The target was the exosortase system-associated protein, TIGR04073 family, from bacteria.

Target sequence: MKIPRQYVIVFFTVFMMFSAQYANAYSAADKSLRGLAGMTTGVLEIPGNMVKESQAQGPAIGIPMGLAIGLGMTVTRTLVGVYEFLSAPFPLPAGFRPILKPEYPWDYFK

Starting binder sequence: GLRRFHRRLKRSLLRHLRELVEILRGSPRIAILLRAVEVNIEKLEETRDTMREIRRERGPESYDVAKFIEDRLDFEIDVLKAIREIILQ

Backbone model:
């Protein structure tokens, strides 16, 4: 059985239009990249939390507090990264949503 | 195996951390440490609960990876709670 080219073009066009509707949504690709980032740059939780807490409470309190928080979150971010990378094709949690905030370890510095 | 490793690691970490806590106990820095530990527990419990929801949705046979990560997060939470107890002594 031969499928006419015009039906292939229409199917591809409709698929691309559905994909464009989800431009602001998370995808399996987003989850895989977040997972890889968390696994490889999880240590950025330390300086990231130091920056975050310093901005909130000043450097005298924020730097030591951010260091302590960042040490724990480095392990957590790496573990979540392993999960997100290995399970990337599956929408778990629903919608491929991030599990941690910020989404990427380097987002602390934006 | 893995349970014995975690028990040894927890015991060793808590021994060293108890000494550090005693050094800090008279300093205002101990309050900073306590708050940081409490923040970590909150964040980790939220994350662990997400892993449990994922496993519950897919049933017992769904994700060995989610179970593995949940177990590692439970260990981290357990260590943090023990540290909190040492600080509050």
């Amino acid at each position: 059985m031969k499928i006419p080219r015009q039906y292939v073009i229409v199917f591809f066009t409709v698929f691309m239009m559905f994909s464009a509707q989800y431009a602001n949504a998370y995808s399996a690709a987003d989850k895989s990249l977040r997972g890889l980032a968390g696994m490889t740059t999880g240590v950025l939780e330390i300086p990231g939390n130091m920056v975050k807490e310093s901005q909130a409470q000043g450097p005298a309190i924020g730097i030591p507090m951010g260091l302590a928080i960042g040490l724990g979150m480095t392990v957590t971010r790496t573990l979540v990264g392993v999960y997100e990378f290995l399970s990337a094709p599956f929408p778990l949690p629903a919608g491929f949503r991030p599990i941690l905030k910020p989404e990427y370890p380097w987002d602390y510095f934006k | 195996g893995l349970r014995r490793f975690h028990r040894r690691l927890k015991r060793s970490l808590l021994r060293h951390l108890r000494e550090l806590v005693e050094i800090l106990r008279g300093s205002p820095r101990i309050a900073i440490l306590l708050r940081a530990v409490e923040v970590n527990i909150e964040k980790l419990e939220e994350t662990r609960d997400t892993m449990r929801e994922i496993r519950r949705e897919r049933g017992p046979e769904s994700y060995d990876v989610a179970k593995f990560i949940e177990d590692r997060l439970d260990f981290e939470i357990d260590v943090l709670k023990a540290i909190r107890e040492i600080i509050l002594q």

All structures and binding effects described here came from computation, and none was measured.

## Trial 1: Leu44→Val

Leu44, in the binder's second helix, rested against target Thr76. For Leu44→Val, the model expected binding to rise over the starting design, and this variant became the working design. Valine only grazed Thr76, while binder Thr47 gained a contact with it. The shorter side chain may have let the helix sit more comfortably on this patch.

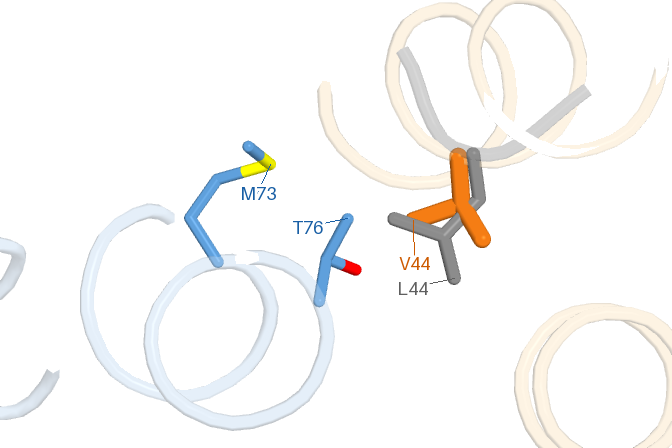
Leu44→Val beside target Met73 and Thr76, with the old side chain gray, the new one orange and target residues blue. The close-ups each come from a single predicted structure, whose polar contacts are dashed; some don't hold up in repeat predictions, and the text doesn't count them.

## Trial 2: Ala36→Met

Binder Ala36, also in the second helix, faced target Ala68. Ala36→Met was flagged as probably far looser than the working design and was dropped. The variant could not be placed on the target with confidence. The site likely had room for a methyl group but not a long side chain.

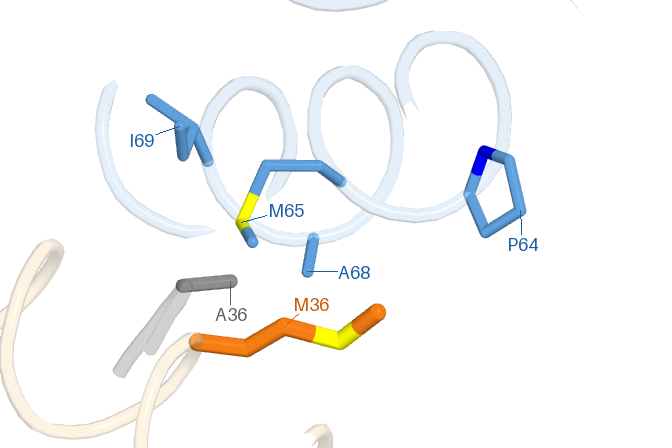
Ala36→Met with target Pro64, Met65, Ala68 and Ile69.

## Trial 3: Leu33→Pro

Leu33 in the binder's second helix only brushed target Ala68. The prediction classed Leu33→Pro as strongly affinity-reducing, so leucine stayed. Proline made no lasting target contact, although binder Glu61 picked up target Phe90. Lacking a backbone amide hydrogen, proline probably disrupted a helix that carried much of the interface.

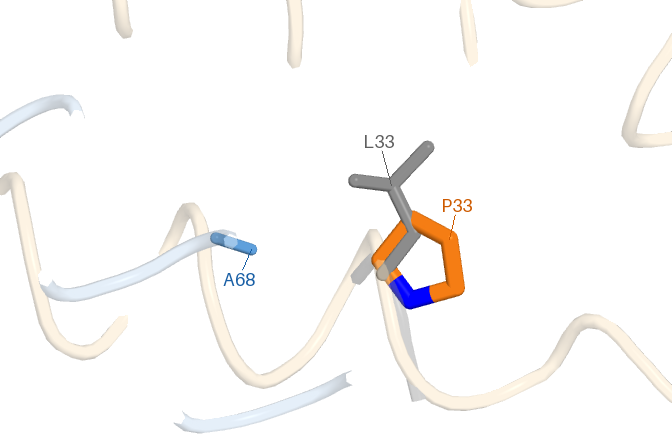
Leu33→Pro near target Ala68.

## Trial 4: Thr47→Leu

Binder Thr47, in the second helix, lay against target Thr76 and Leu100. The predicted outcome of Thr47→Leu was a decline in binding, and the edit was set aside. Leucine touched Ile99 and Leu100 but left Thr76. Binder Thr50 and Met51 lost target Ile99, and binder Ile54 lost target Pro93, suggesting that leucine displaced its neighbours.

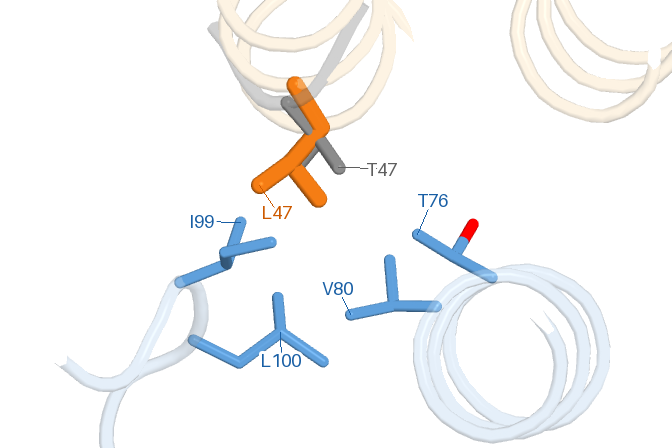
Thr47→Leu among target Thr76, Val80, Ile99 and Leu100.

## Trial 5: Glu76→Gln

Glu76, in the binder's third helix, touched target Val75 and hydrogen-bonded to target Thr76. For Glu76→Gln, the model expected binding to hold, and glutamate was retained. Glutamine kept both interactions and added a hydrogen bond to the backbone of target Gly72. The negative charge appeared dispensable, and the added bond brought no evident net benefit.

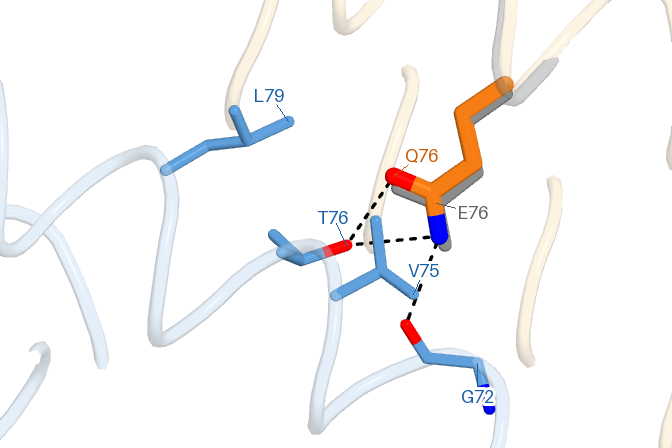
Glu76→Gln with target Gly72, Val75, Thr76 and Leu79.

## Trial 6: Leu33→Phe and Arg58→Leu

Binder Leu33 skimmed target Ala68, and Arg58, in a binder loop, leaned on target Leu92. Leu33→Phe with Arg58→Leu was flagged as probably indistinguishable from the working design, and neither was kept. Both new residues had the same partners as before. Binder Ala36 gained target Met65, while binder Met51 lost target Ile99. The added hydrophobic surface apparently found little more to cover.

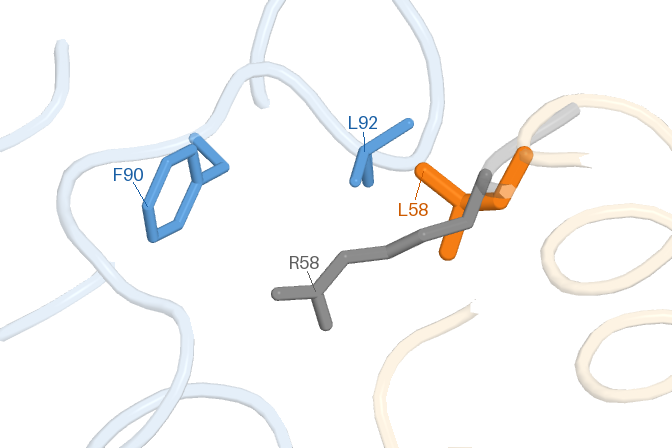
Arg58→Leu beside target Phe90 and Leu92.

## Trial 7: Asn40→Glu

Asn40, in the binder's second helix, hydrogen-bonded to the backbone of target Ala68 and touched Ile69. Asn40→Glu was classed as sharply reducing predicted affinity and was discarded. Glutamate instead met target Gly72 and Met73, bonding to the Met73 backbone, and binder Ala36 gained Ile69. Asparagine's amide can donate a hydrogen bond to a backbone carbonyl, which a carboxylate cannot. Losing that bond and placing a charge on a nonpolar surface probably outweighed the new contacts.

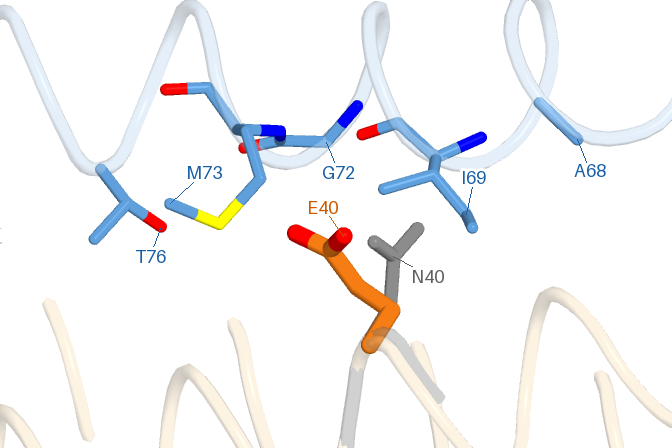
Asn40→Glu with target Ala68, Ile69, Gly72, Met73 and Thr76.

## Trial 8: Ala36→Trp and Met51→Gln

In the binder's second helix, Ala36 sat on target Ala68, and Met51 on target Tyr83 and Ile99. The computed outcome of Ala36→Trp with Met51→Gln was a steep decline in binding, and both were dropped. No reliable bound arrangement emerged. Crowding at position 36 would agree with the methionine result, but a cost from the more polar Gln51 could not be separated from it.

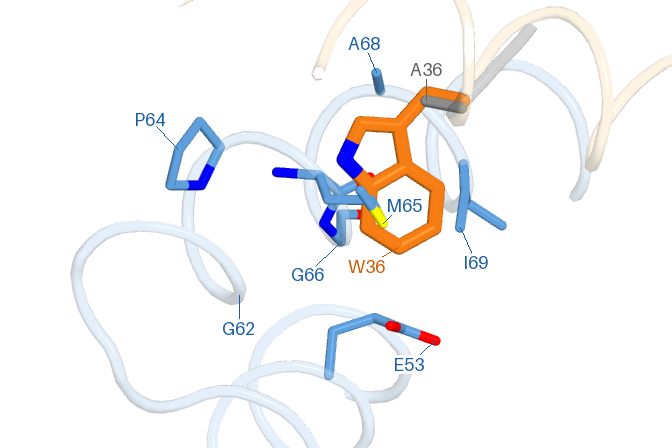
Ala36→Trp, with the variant laid onto the earlier design's pose, near target residues including Pro64, Met65, Ala68 and Ile69.

## Trial 9: Ile69→Val

Binder Ile69, in the third helix, contacted target Leu79, Val82 and Tyr83. For Ile69→Val, the model expected binding to stay about level, and isoleucine remained. Valine kept Leu79 and Tyr83 but no longer reached Val82, which suggested that this contact contributed little by itself.

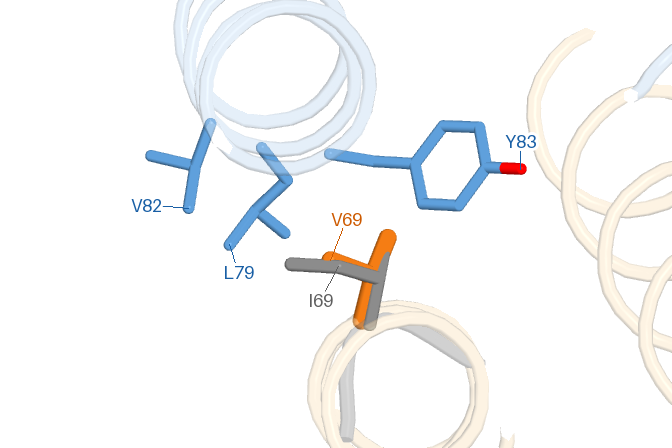
Ile69→Val against target Leu79, Val82 and Tyr83.

## Trial 10: Thr47→Ile

Binder Thr47 bridged target Thr76 and Leu100. Thr47→Ile was flagged as probably on a par with the working design and was not adopted. Isoleucine preserved both contacts. It branches at the beta carbon as threonine does, which may have helped it stay on Thr76 where leucine had not. The hydroxyl seemed unnecessary.

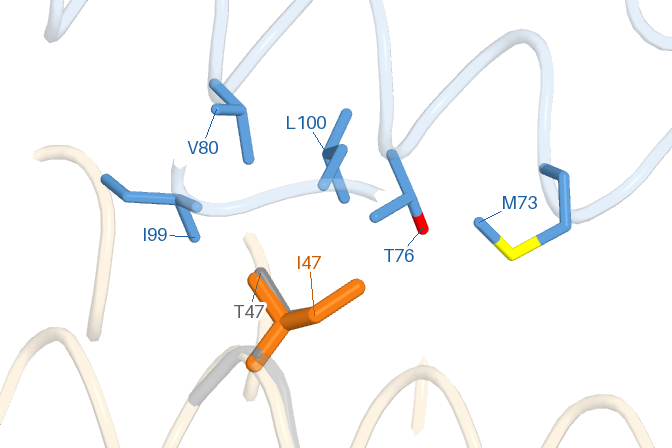
Thr47→Ile among target Met73, Thr76, Val80, Ile99 and Leu100.

## Trial 11: Arg29→Leu and Ser62→Val

Arg29, in the binder's second helix, made only glancing contact with target Ala60 and Pro64, and binder loop residue Ser62 had no consistent partner. The prediction classed Arg29→Leu with Ser62→Val as affinity-enhancing, and both entered the working design.

Leu29 settled on Pro64, and Val62 on target Ser87, Phe90 and Leu92. Binder Glu61 gained Phe90, while binder Met51 lost target Ile99. Nonpolar side chains plausibly suited these largely hydrophobic patches at either end of the interface, though neither edit could be credited alone.

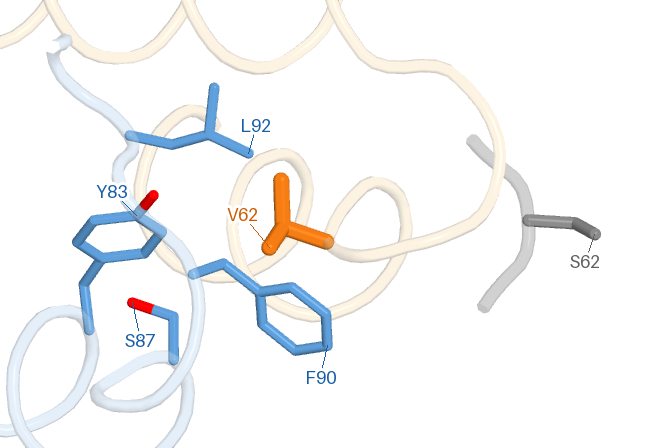
Ser62→Val, with the old binder laid onto the new pose, beside target Tyr83, Ser87, Phe90 and Leu92.

## Trial 12: Glu76→Met

Binder Glu76 still lay on target Val75 and hydrogen-bonded to target Thr76. The modelled outcome of Glu76→Met was essentially no change in binding, so glutamate stayed. Methionine touched target Gly72 and Val75 without the hydrogen bond, and binder Leu73 lost Thr76. Either the bond was worth little or the new packing made up for it.

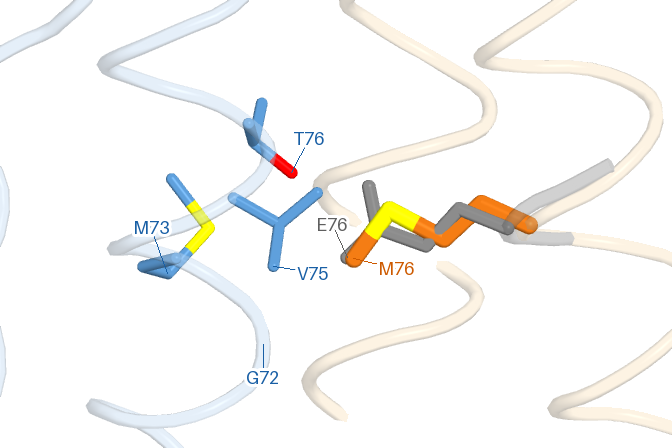
Glu76→Met with target Gly72, Met73, Val75 and Thr76.

## Trial 13: Leu33→Glu and Leu73→Lys

Binder Leu33 scarcely reached target Ala68, while Leu73 in the binder's third helix covered target Thr76 and Leu79. For Leu33→Glu with Leu73→Lys, the model expected binding to fall steeply, and both leucines were retained. The complex was too uncertain for its contacts to be read. Charges replacing leucines could have disturbed the interface or the binder's own fold, and either edit might have been responsible.

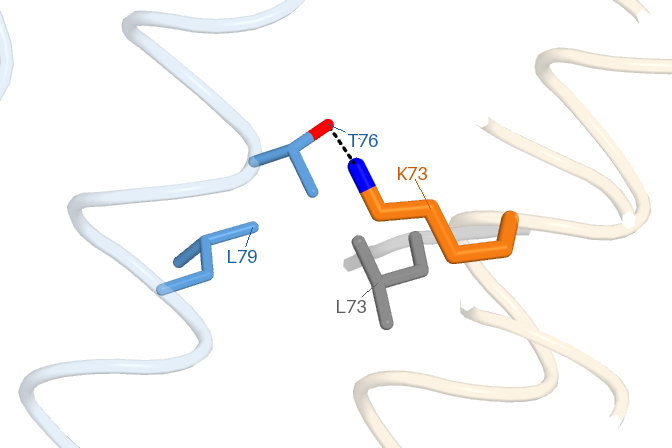
Leu73→Lys near target Thr76 and Leu79.

## Trial 14: Val44→Leu and Val65→Phe

Binder Val44 lightly touched target Thr76, and Val65 in the binder's third helix met target Tyr83 and Leu86. Val44→Leu with Val65→Phe was flagged as probably much looser than the working design and was rejected. Leu44 returned to Thr76, and Phe65 added target Val82, which binder Ile69 lost. Reversing the first trial's edit likely explained part of the drop, and crowding by the ring may have added to it.

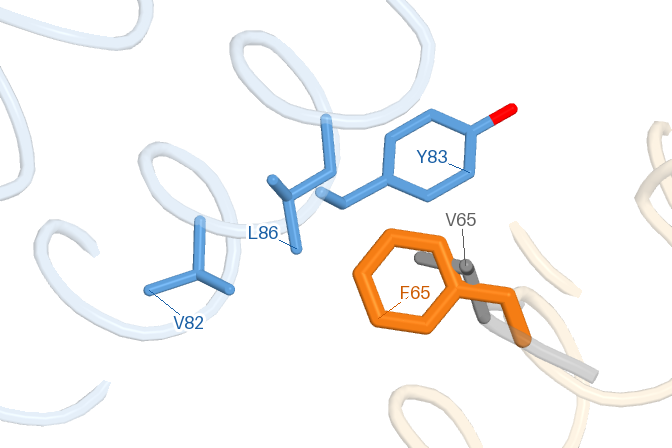
Val65→Phe against target Val82, Tyr83 and Leu86.

## Trial 15: Arg58→Ala and Arg72→Glu

Binder Arg58 rested on target Leu92, and Arg72 in the binder's third helix on target Leu79. Arg58→Ala with Arg72→Glu was classed as enhancing predicted affinity, and both were carried forward.

Ala58 hardly reached Leu92, Glu72 stayed on Leu79, and binder Val62 gained target Tyr83. These small shifts did not clearly explain the result. Reducing the positive charge of an arginine-rich binder may have helped, but the edits were not tested separately.

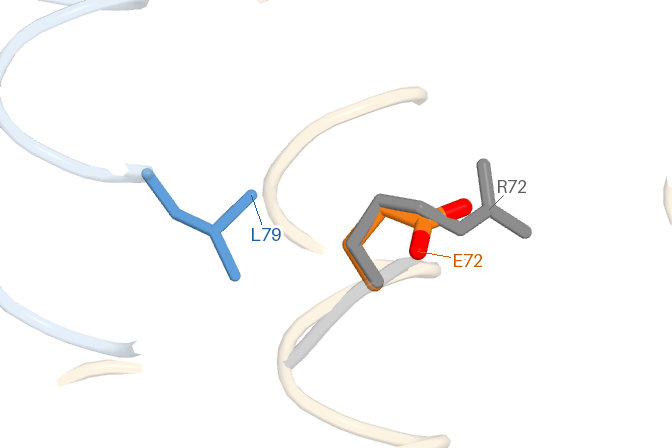
Arg72→Glu beside target Leu79.

## Trial 16: Ile32→Phe and Glu76→Trp

Ile32, in the binder's second helix, nestled among target Ile61, Pro64 and Met65, while binder Glu76 engaged target Val75 and Thr76. The predicted outcome of Ile32→Phe with Glu76→Trp was weaker binding, and neither was kept. Phe32 retained only Ile61. Trp76 lay on target Gly72 and Val75, hydrogen-bonding to the Gly72 backbone instead of Thr76. Since position 76 had tolerated other edits, poorer fit at 32 seemed the likelier cause, although tryptophan's bulk could not be excluded.

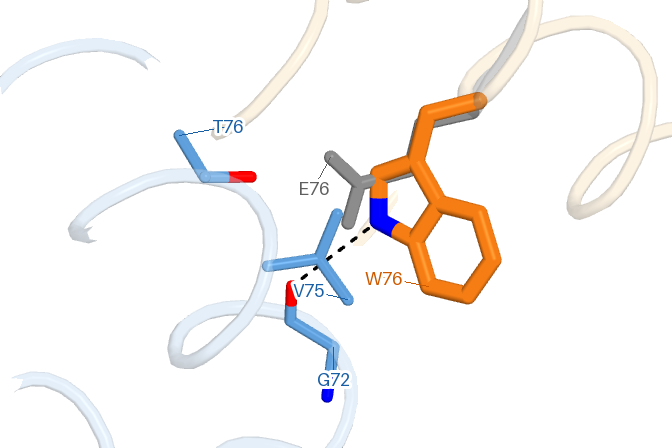
Glu76→Trp with target Gly72, Val75 and Thr76.

## Trial 17: Ile23→Glu and Ala66→Val

Ile23, in the binder's first helix, had no persistent target contact, and Ala66 in its third helix touched target Tyr83. For Ile23→Glu with Ala66→Val, the model expected binding to hold, leaving the working design unchanged. Glu23 stayed off the interface and Val66 kept Tyr83, while binder Val62 lost target Tyr83 and Leu92. The larger residue at 66 may simply have traded one packing arrangement for another.

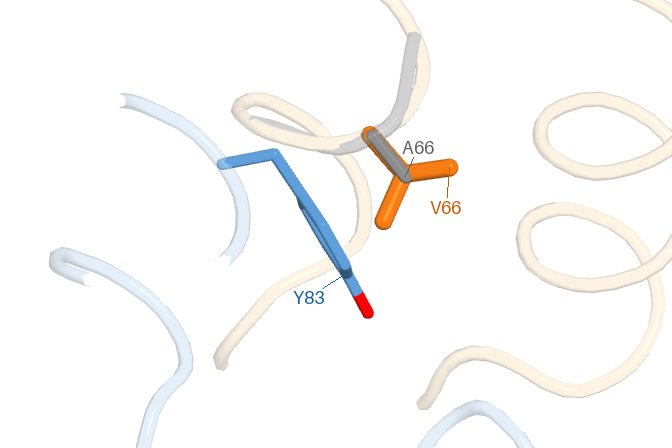
Ala66→Val against target Tyr83.

## Trial 18: Thr47→Tyr

Binder Thr47 continued to touch target Thr76 and Leu100. Thr47→Tyr was flagged as probably no tighter or looser than the working design, and threonine remained. Tyrosine kept both partners and added target Ile99, while binder Asn40 gained target Met73. Across the variants at 47, keeping Thr76 and the neighbouring contacts appeared to matter more than size.

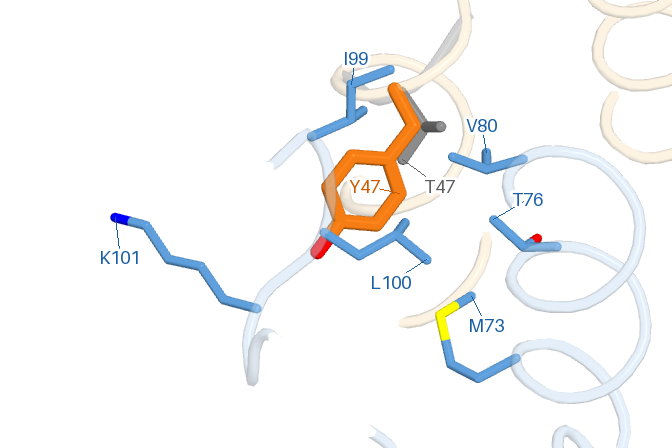
Thr47→Tyr among target Met73, Thr76, Val80, Ile99, Leu100 and Lys101.

## Trial 19: Arg35→Ile and Glu72→Leu

Arg35, in the binder's second helix, lay along target Met65, and binder Glu72 along target Leu79. The prediction classed Arg35→Ile with Glu72→Leu as affinity-reducing, and both were dropped. Each new residue kept the same partner, so the contacts did not explain the decline. These positions may have been partly exposed to water, where charged tips would be better suited.

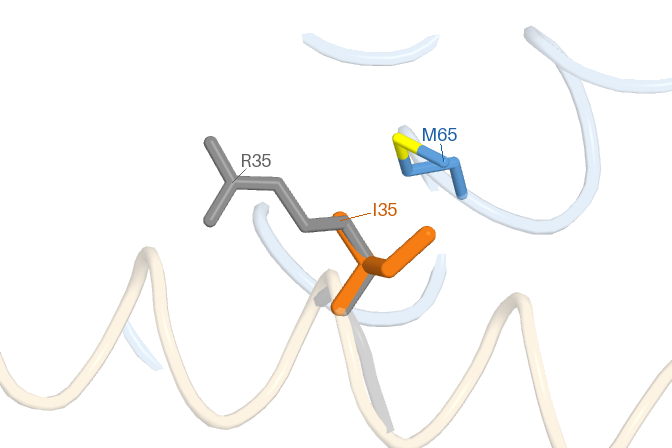
Arg35→Ile beside target Met65.

## The final design

The best design overall was that of trial 15, carrying Arg29→Leu, Leu44→Val, Arg58→Ala, Ser62→Val and Arg72→Glu. It was predicted to bind far better than the start, and its interface was modelled with confidence.

Final binder sequence: GLRRFHRRLKRSLLRHLRELVEILRGSPLIAILLRAVEVNIEKVEETRDTMREIRREAGPEVYDVAKFIEDELDFEIDVLKAIREIILQ

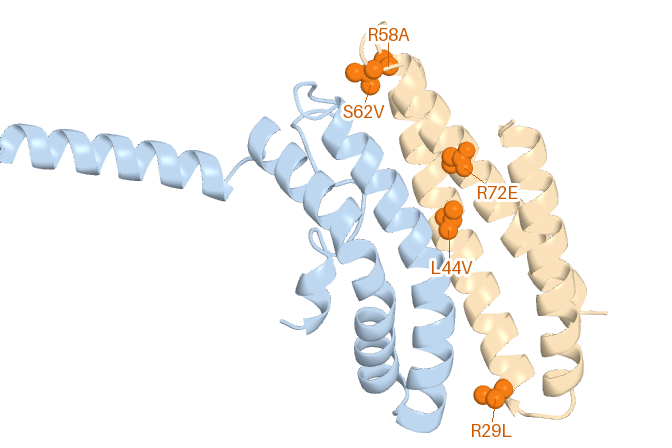
The whole final complex, with the target pale blue, the binder pale orange and side chains that differ from the start as orange spheres.

## What the target wants from a binder

The predictions favored a mostly hydrophobic face formed by the binder's second and third helices and the loop between them. At one end, binder Leu29 and Ile32 covered the patch of target Ile61, Pro64 and Met65. At the other, binder Met51, Ile54, Val62, Val65, Ala66 and Ile69 surrounded target Tyr83, with Val62 also reaching Phe90 and Leu92. Between them, binder Leu73 lay on target Thr76 and Leu79.

Single edits gave the clearest predicted preferences in the binder: a small residue at 36, asparagine at 40 to bond with the target backbone, and valine over leucine at 44. Position 47 accepted threonine, isoleucine or tyrosine, and 76 accepted glutamate, glutamine or methionine. Paired edits gave less specific support to aliphatic residues at 29 and 62, and to alanine at 58 with glutamate at 72.

The predictions disfavored proline at 33, bulk at 36, glutamate at 40 and leucine at 47. On paired evidence only, they also argued against charges at 33 and 73, aromatic rings at 32 or 65, and making both 35 and 72 hydrophobic. Overall, they favored side chains that fitted the space and left neighbouring contacts intact over those that merely added bulk.